We start with a nanobody of 118 residues, designed against a halobacterial output domain-containing protein from Halobacteriales.

The target sequence: MAVTETNATQLPRTDSDELCYRIVSAVAERRGVDADEIEDRLFDVVDVDALDRLLGGPASDAELEVSFTLAGVEVLVTADRTVLVTGVVE

The starting design: EVQLVESGGGLVQPGGSLRLSCAASDYTVSGNVMGWYRQAPGKGREFVAAILSENVFAYADSVKGRFTISRDNSKNTVYLQMNSLRAEDTAVYYCAALVLSPPPRTYWGQGTQVTVSS

Predicted structure:
Amino acid sequence: MAVTETNATQLPRTDSDELCYRIVSAVAERRGVDADEIEDRLFDVVDVDALDRLLGGPASDAELEVSFTLAGVEVLVTADRTVLVTGVVE
Amino acid sequence: EVQLVESGGGLVQPGGSLRLSCAASDYTVSGNVMGWYRQAPGKGREFVAAILSENVFAYADSVKGRFTISRDNSKNTVYLQMNSLRAEDTAVYYCAALVLSPPPRTYWGQGTQVTVSS
């Protein structure tokens, strides 16, 4: 039995909330700072709901990548919502 | 009524460059998601690039590093700078205004032809 109830359930968080969490966590870890600081910065840079909808829309079948800089960290989000830290900008 | 008018297409040699423009009316490009799609003969329309905000960009893998989307808010215009063009880039390029909030909608321009050929 490889799947739990939490893996398939309706969570109180939306898909955009999960995407936000992934971005914030990756950046905060790379910079060694509080996640709260990164979360505030993220909301100034990108509308995460719009990002999530772009990735989930008809164009999501394309091999697309979304890139931005957040708190001096280069972030890449792939079509499957994998979040990668691809560099640091001094 | 939303209108998107593309320009800047043409015939160019492989390795060349073109800049496409998309002038919008009855739709503000600032603060909204704008994009470029393309359609080659016999193929479906495919995503090329989008600008989600001033510093947030999306690119199809096939154009990453060669194409740059940008906008000029004072002219209510979106651009696609296309460098290092290849024969595979030959297509009709469409500007798109992507309304991603429910209910989602896409407004399309009429397209501009880009042909990359010797």

Residues are numbered sequentially along each chain, not by an antibody scheme. Every structure here is computed, as is every verdict on whether binding rises, falls or holds; nothing is measured.

The nanobody's CDR2 runs alongside a target strand, its F57 and Y59 making backbone hydrogen bonds to the target's S67 and E65. Framework D61 extends this pairing to the target's E63, and framework K64 forms a salt bridge with E65. Nearby, the binder's L52 and L100 lie against a target helix, while its V56 nestles among the target's V45, V46 and F68. Each trial is compared with the baseline, the best design up to that point.

## Trial 1: L98I

The binder's L98, in CDR3, only grazes the target's L54. With isoleucine there, the predicted effect is negative, and the variant cannot be placed reliably on the target. So faint a contact explains little, though branching nearer the backbone may disturb the loop.

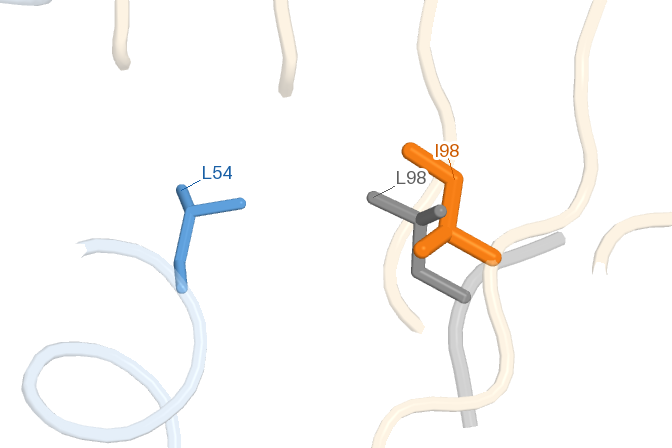
L98I beside the target's L54, with the old side chain gray, the new one orange and target residues blue. These views use one predicted model apiece and draw its polar contacts as dashes; the description keeps to bonds found in a majority of the models.

## Trial 2: V56Y/Y59K

In CDR2, V56 rests against the target's V45, V46 and F68, and Y59 pairs with the backbone of its E65. The variant ranks far lower and has no dependable pose. Tyrosine may be too large for the valine's niche, but the lysine could also be responsible.

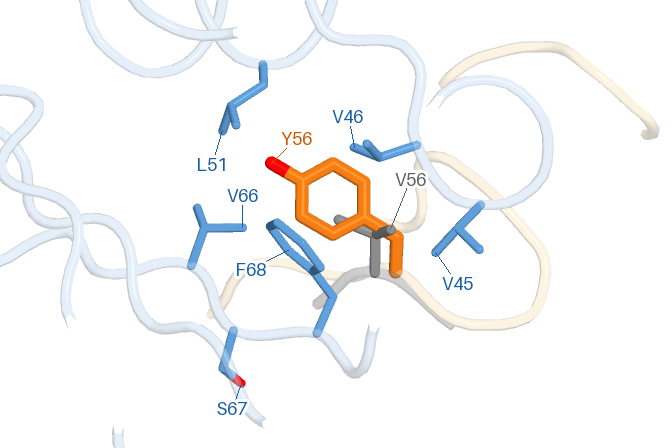
V56Y with the target's V45, V46, V66 and F68.

## Trial 3: F57L/L98K

The binder's F57 bonds to the target's S67 through the backbone, and L98 skims the target's L54. Predicted affinity is much lower, with the binding mode unresolved. Leucine could keep a backbone bond, so suspicion falls on the charge brought near a nonpolar residue, although this pair cannot settle it.

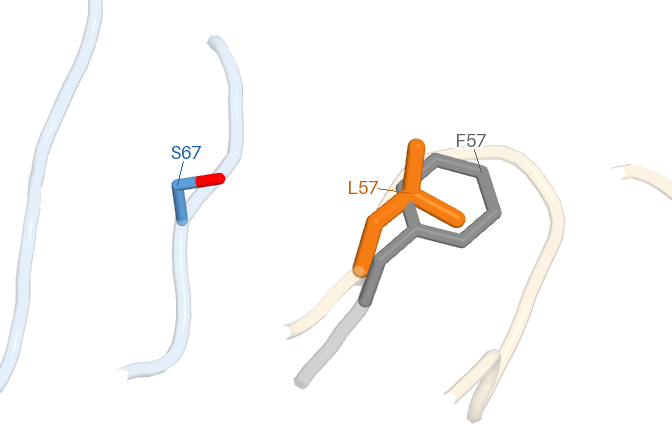
F57L next to the target's S67.

## Trial 4: V56I

This replacement adds one carbon to the valine that meets the target's V45, V46 and F68. It is predicted to be deleterious, and no trustworthy complex emerges. Since the side chain stays nonpolar, the likely issue is limited room.

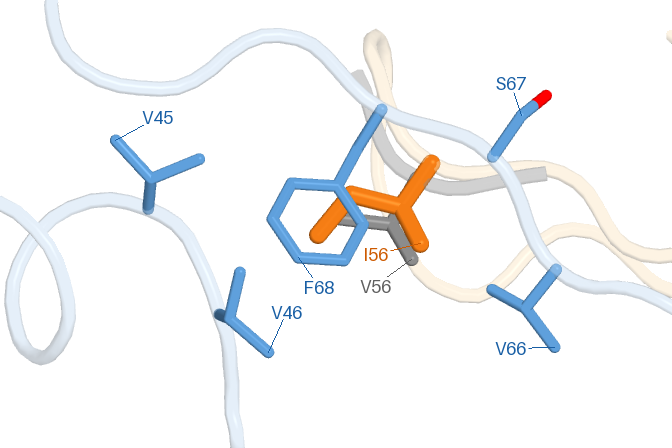
V56I among the target's V45, V46 and F68.

## Trial 5: L52M/A58L

The binder's L52 lies against the target's L51 and L54, and its A58 against the target's V66. We expect a much weaker binder, and its placement is uncertain. Leucine may crowd the paired strands, or flexible methionine may fit the helix less snugly.

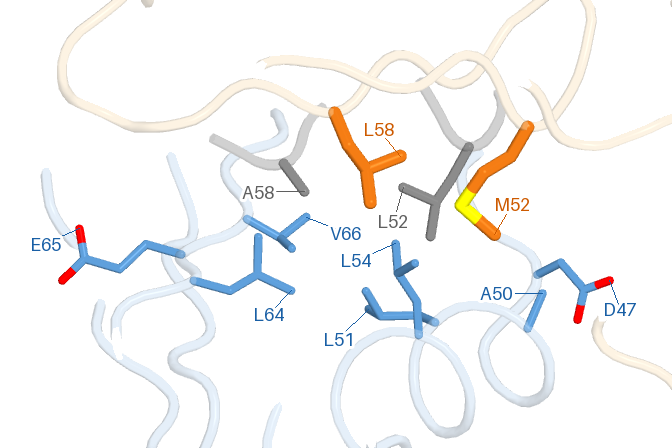
L52M/A58L with the target's L51, L54, L64 and V66.

## Trial 6: A58W/Y59H

Both positions face the target strand, A58 touching its V66 and Y59 bonding to the backbone of its E65. The predicted effect is strongly negative, leaving no reliable geometry to inspect. Tryptophan plausibly overfills the alanine's space, though histidine may contribute.

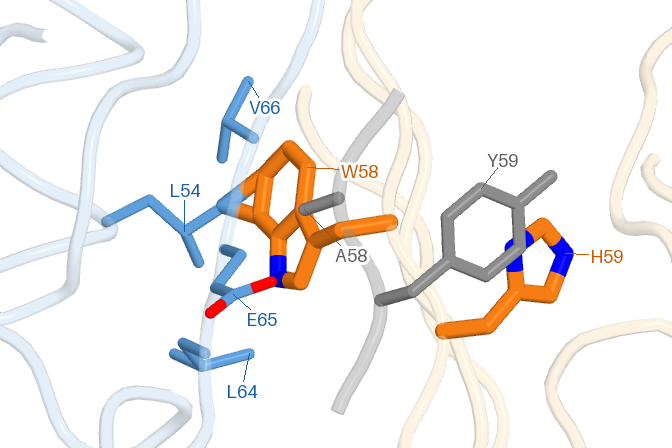
A58W/Y59H near the target's L64, E65 and V66.

## Trial 7: S53L/N55S

The binder's S53 hydrogen-bonds to the backbone of the target's V45, while N55 brushes the target's S67, F68 and T69. This pair ranks far lower, without a credible docked arrangement. Leucine's bulk could be awkward so near the target backbone, but we cannot separate it from the change at 55.

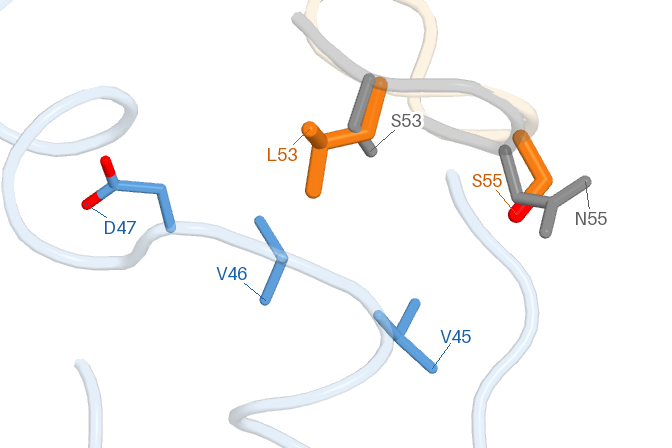
S53L/N55S and the target's V45, V46 and D47.

## Trial 8: L52Y/V56Y

Two tyrosines replace L52, which contacts the target's L51 and L54, and V56, which contacts its V45, V46 and F68. The combination is predicted to be highly deleterious, and the pose is left in doubt. Large rings with polar tips probably suit this close nonpolar packing poorly. The starting design remains the baseline.

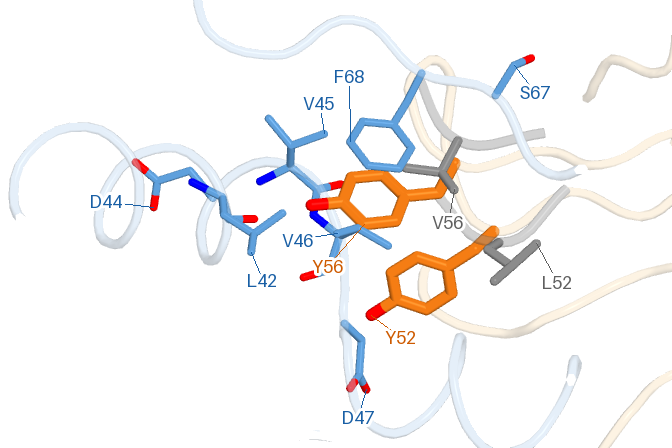
L52Y/V56Y laid onto the earlier design's pose, with the target's V45, V46, D47 and F68.

## Trial 9: N55G/L100M

The binder's N55 lightly meets the target's S67, F68 and T69, and L100 sits against the helix at the target's A50 and R53. Predicted affinity is higher, and both replacements enter the baseline. M100 keeps those contacts and also reaches the target's D49, while G55 just grazes its S67. Methionine may spread better along the helix, and glycine may ease the CDR2 turn; neither is tested alone.

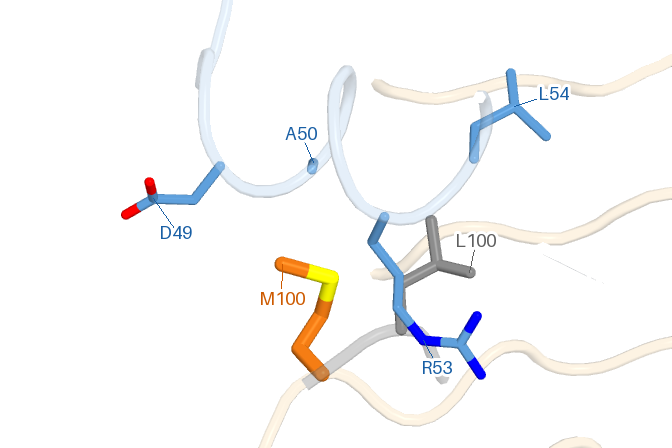
L100M against the target's D49, A50, R53 and L54.

## Trial 10: L98K

In the new baseline, L98 is in contact with the target's R53, L54 and P58. Lysine alone is expected to give a far weaker binder, with no settled pose. A positive charge beside an arginine and nonpolar residues is a likely cause, and may also account for trial 3.

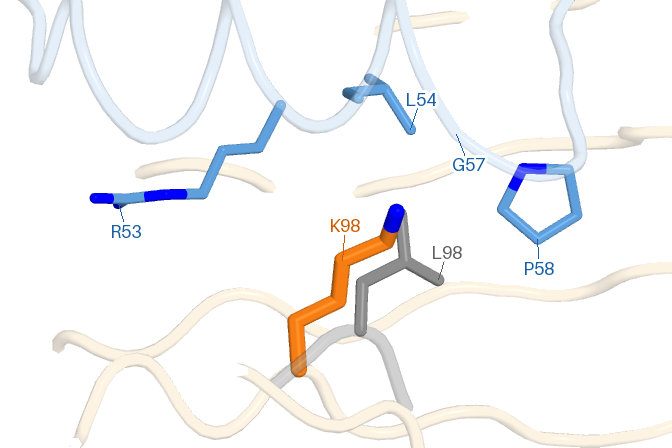
L98K with the target's R53, L54, G57 and P58.

## Trial 11: R105K

The binder's R105 makes a backbone hydrogen bond to the target's R53. The replacement is predicted to be neutral and is not kept. Lysine preserves both the bond and the charge, which probably explains the tolerance.

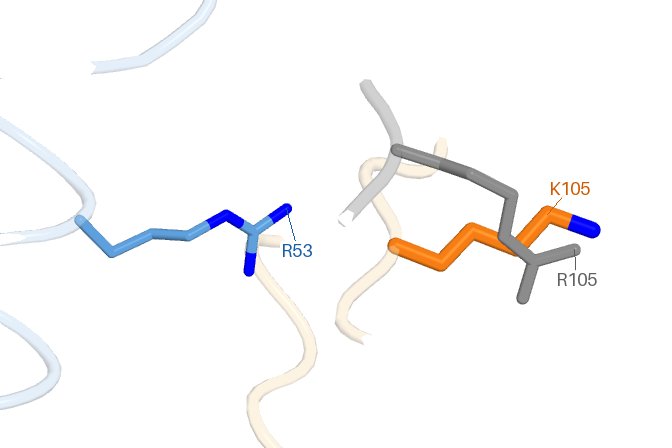
R105K beside the target's R53.

## Trial 12: A58Y/L98R

The binder's A58 touches the target's V66, and L98 the target's R53, L54 and P58. The predicted effect is strongly negative, and the complex cannot be modelled with confidence. Either replacement could suffice, since one brings bulk to the strand and the other a positive charge toward the target's R53.

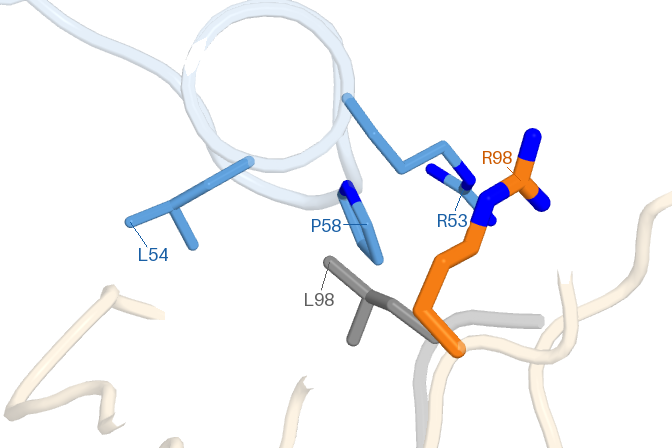
L98R laid onto the earlier design's pose, near the target's R53, L54 and P58.

## Trial 13: F57W/M100I

F57 pairs with the backbone of the target's S67, and M100 covers the target's D49, A50 and R53. The variant ranks about level, so the baseline stays. W57 only skims the target's V66 and S67, and I100 keeps D49 and A50 but not R53. The backbone bonds from binder positions 57, 59 and 61 all disappear. The contacts do not explain why these losses cost so little.

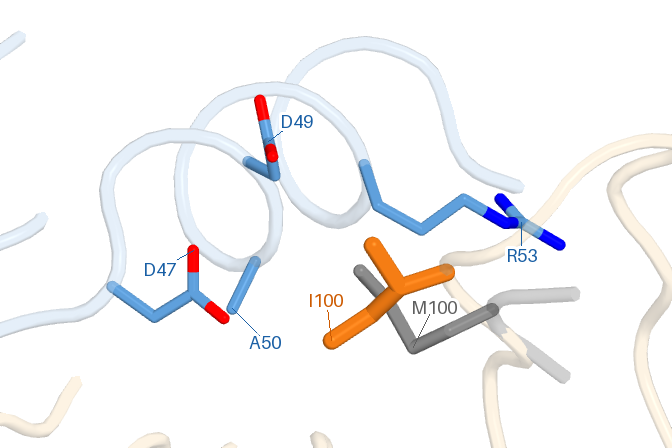
M100I with the target's D47, D49, A50 and R53.

## Trial 14: L98N/V99A

In CDR3, L98 meets the target's R53, L54 and P58, and V99 makes a backbone hydrogen bond to that same R53. Predicted affinity is far lower, and no convincing pose is found. Polar asparagine probably gives up leucine's packing, though alanine might also loosen the loop.

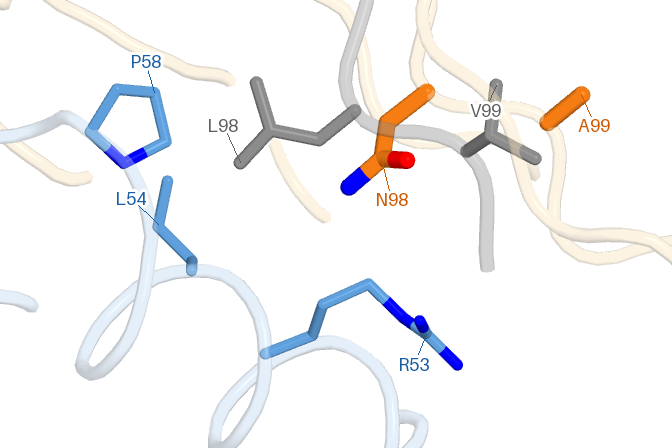
L98N/V99A by the target's R53, L54 and P58.

## Trial 15: P104Q/T106V

The binder's P104 leans on the target's R53, while T106 hydrogen-bonds to that arginine and touches the target's P58. This pair ranks lower. Q104 and V106 make only glancing contact, and the backbone bond from the binder's V99 to R53 is lost. Valine lacks threonine's hydroxyl, and nothing seems to compensate for the looser hold on the arginine.

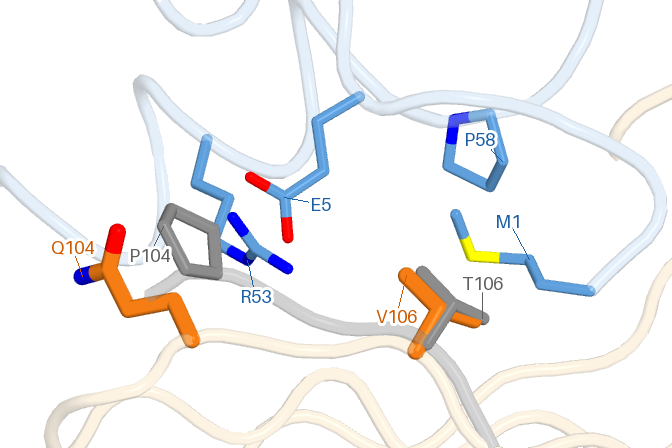
P104Q/T106V, with the old binder laid onto the new pose, near the target's R53 and P58.

## Trial 16: V33T/M100L

V33, in CDR1, contacts the target's A50, and M100 spans the target's D49, A50 and R53. The changes are predicted to be deleterious. L100 retains methionine's partners, while T33 scarcely reaches A50. Putting a hydroxyl at a nonpolar contact may be the cost, but the return to leucine cannot be excluded.

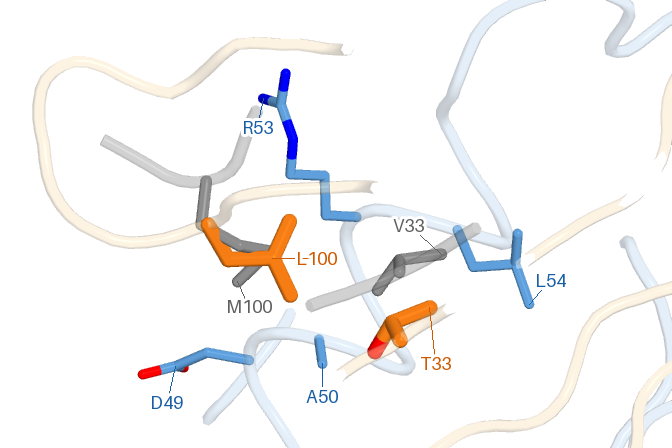
V33T/M100L with the target's D49, A50, R53 and L54.

## Trial 17: S53A

In this baseline, the binder's S53 no longer makes its original hydrogen bond and merely brushes the target's V45. Alanine is predicted to be beneficial and joins the baseline. Its contact with V45 is just as light, so the contacts offer no explanation. Perhaps it sheds an unpartnered hydroxyl without adding the bulk of the leucine in trial 7.

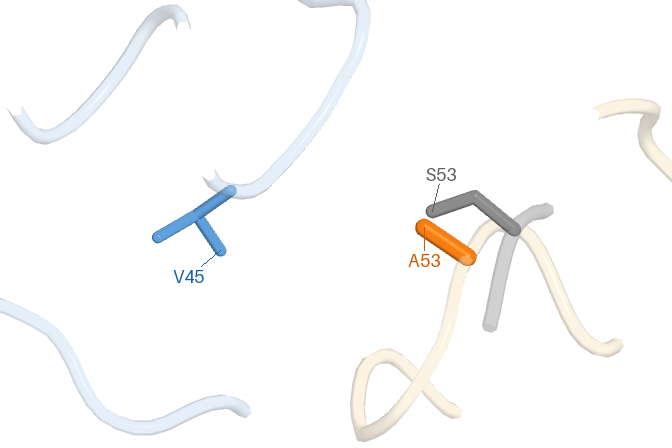
S53A next to the target's V45.

## Trial 18: P104Q/T106W

The binder's P104 rests on the target's R53, and T106 hydrogen-bonds to it. The variant is expected to be a stronger binder, and both replacements are kept. Q104 now bonds to R53, and W106 lies against the target's L54 and P58, although the backbone bonds from the binder's V99 and R105 to R53 are lost. The contrast with trial 15 suggests that tryptophan's broad ring supplies packing that valine cannot. However, the baselines differ at 53, and glutamine's new bond may share the credit.

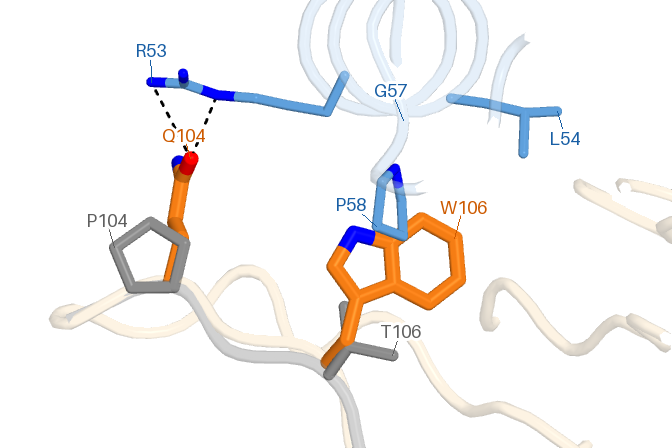
P104Q/T106W with the target's R53, L54, G57 and P58.

## The resulting design

The best design carries S53A/N55G/L100M/P104Q/T106W. It ranks far higher than the start, and its interface is predicted with confidence.

Its sequence: EVQLVESGGGLVQPGGSLRLSCAASDYTVSGNVMGWYRQAPGKGREFVAAILAEGVFAYADSVKGRFTISRDNSKNTVYLQMNSLRAEDTAVYYCAALVMSPPQRWYWGQGTQVTVSS

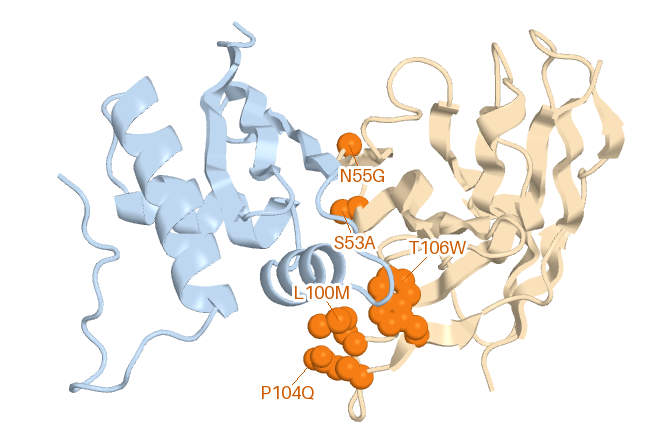
The whole final complex, with the target pale blue, the binder pale orange and side chains that differ from the start as orange spheres.

So what does this target want? Along its strand from E63 to S67, the predictions favor backbone pairing with binder positions 57, 59 and 61, with K64 meeting the target's E65, although one variant loses the pairing without an evident penalty. Next to the strand they favor compact nonpolar side chains: the binder's L52 against the target's V46, L51 and L54, V56 against its V46 and F68, and A58 against its V66. Alanine at binder position 53 is preferred to serine, and glycine at 55 arrives together with methionine at 100.

On the helix and following loop, the predictions favor the binder's L98 and M100 for packing around the target's R53, Q104 as a hydrogen-bond partner for that arginine, and W106 across the target's L54 and P58. Framework Y37, R45, F47 and W108 complete the contact with the target's P58, A59 and L64.

They disfavor extra bulk at binder position 56, and probably at 58, where it is tested only in pairs. They also argue against replacing the binder's L98, especially with a positively charged side chain: even isoleucine ranks lower there.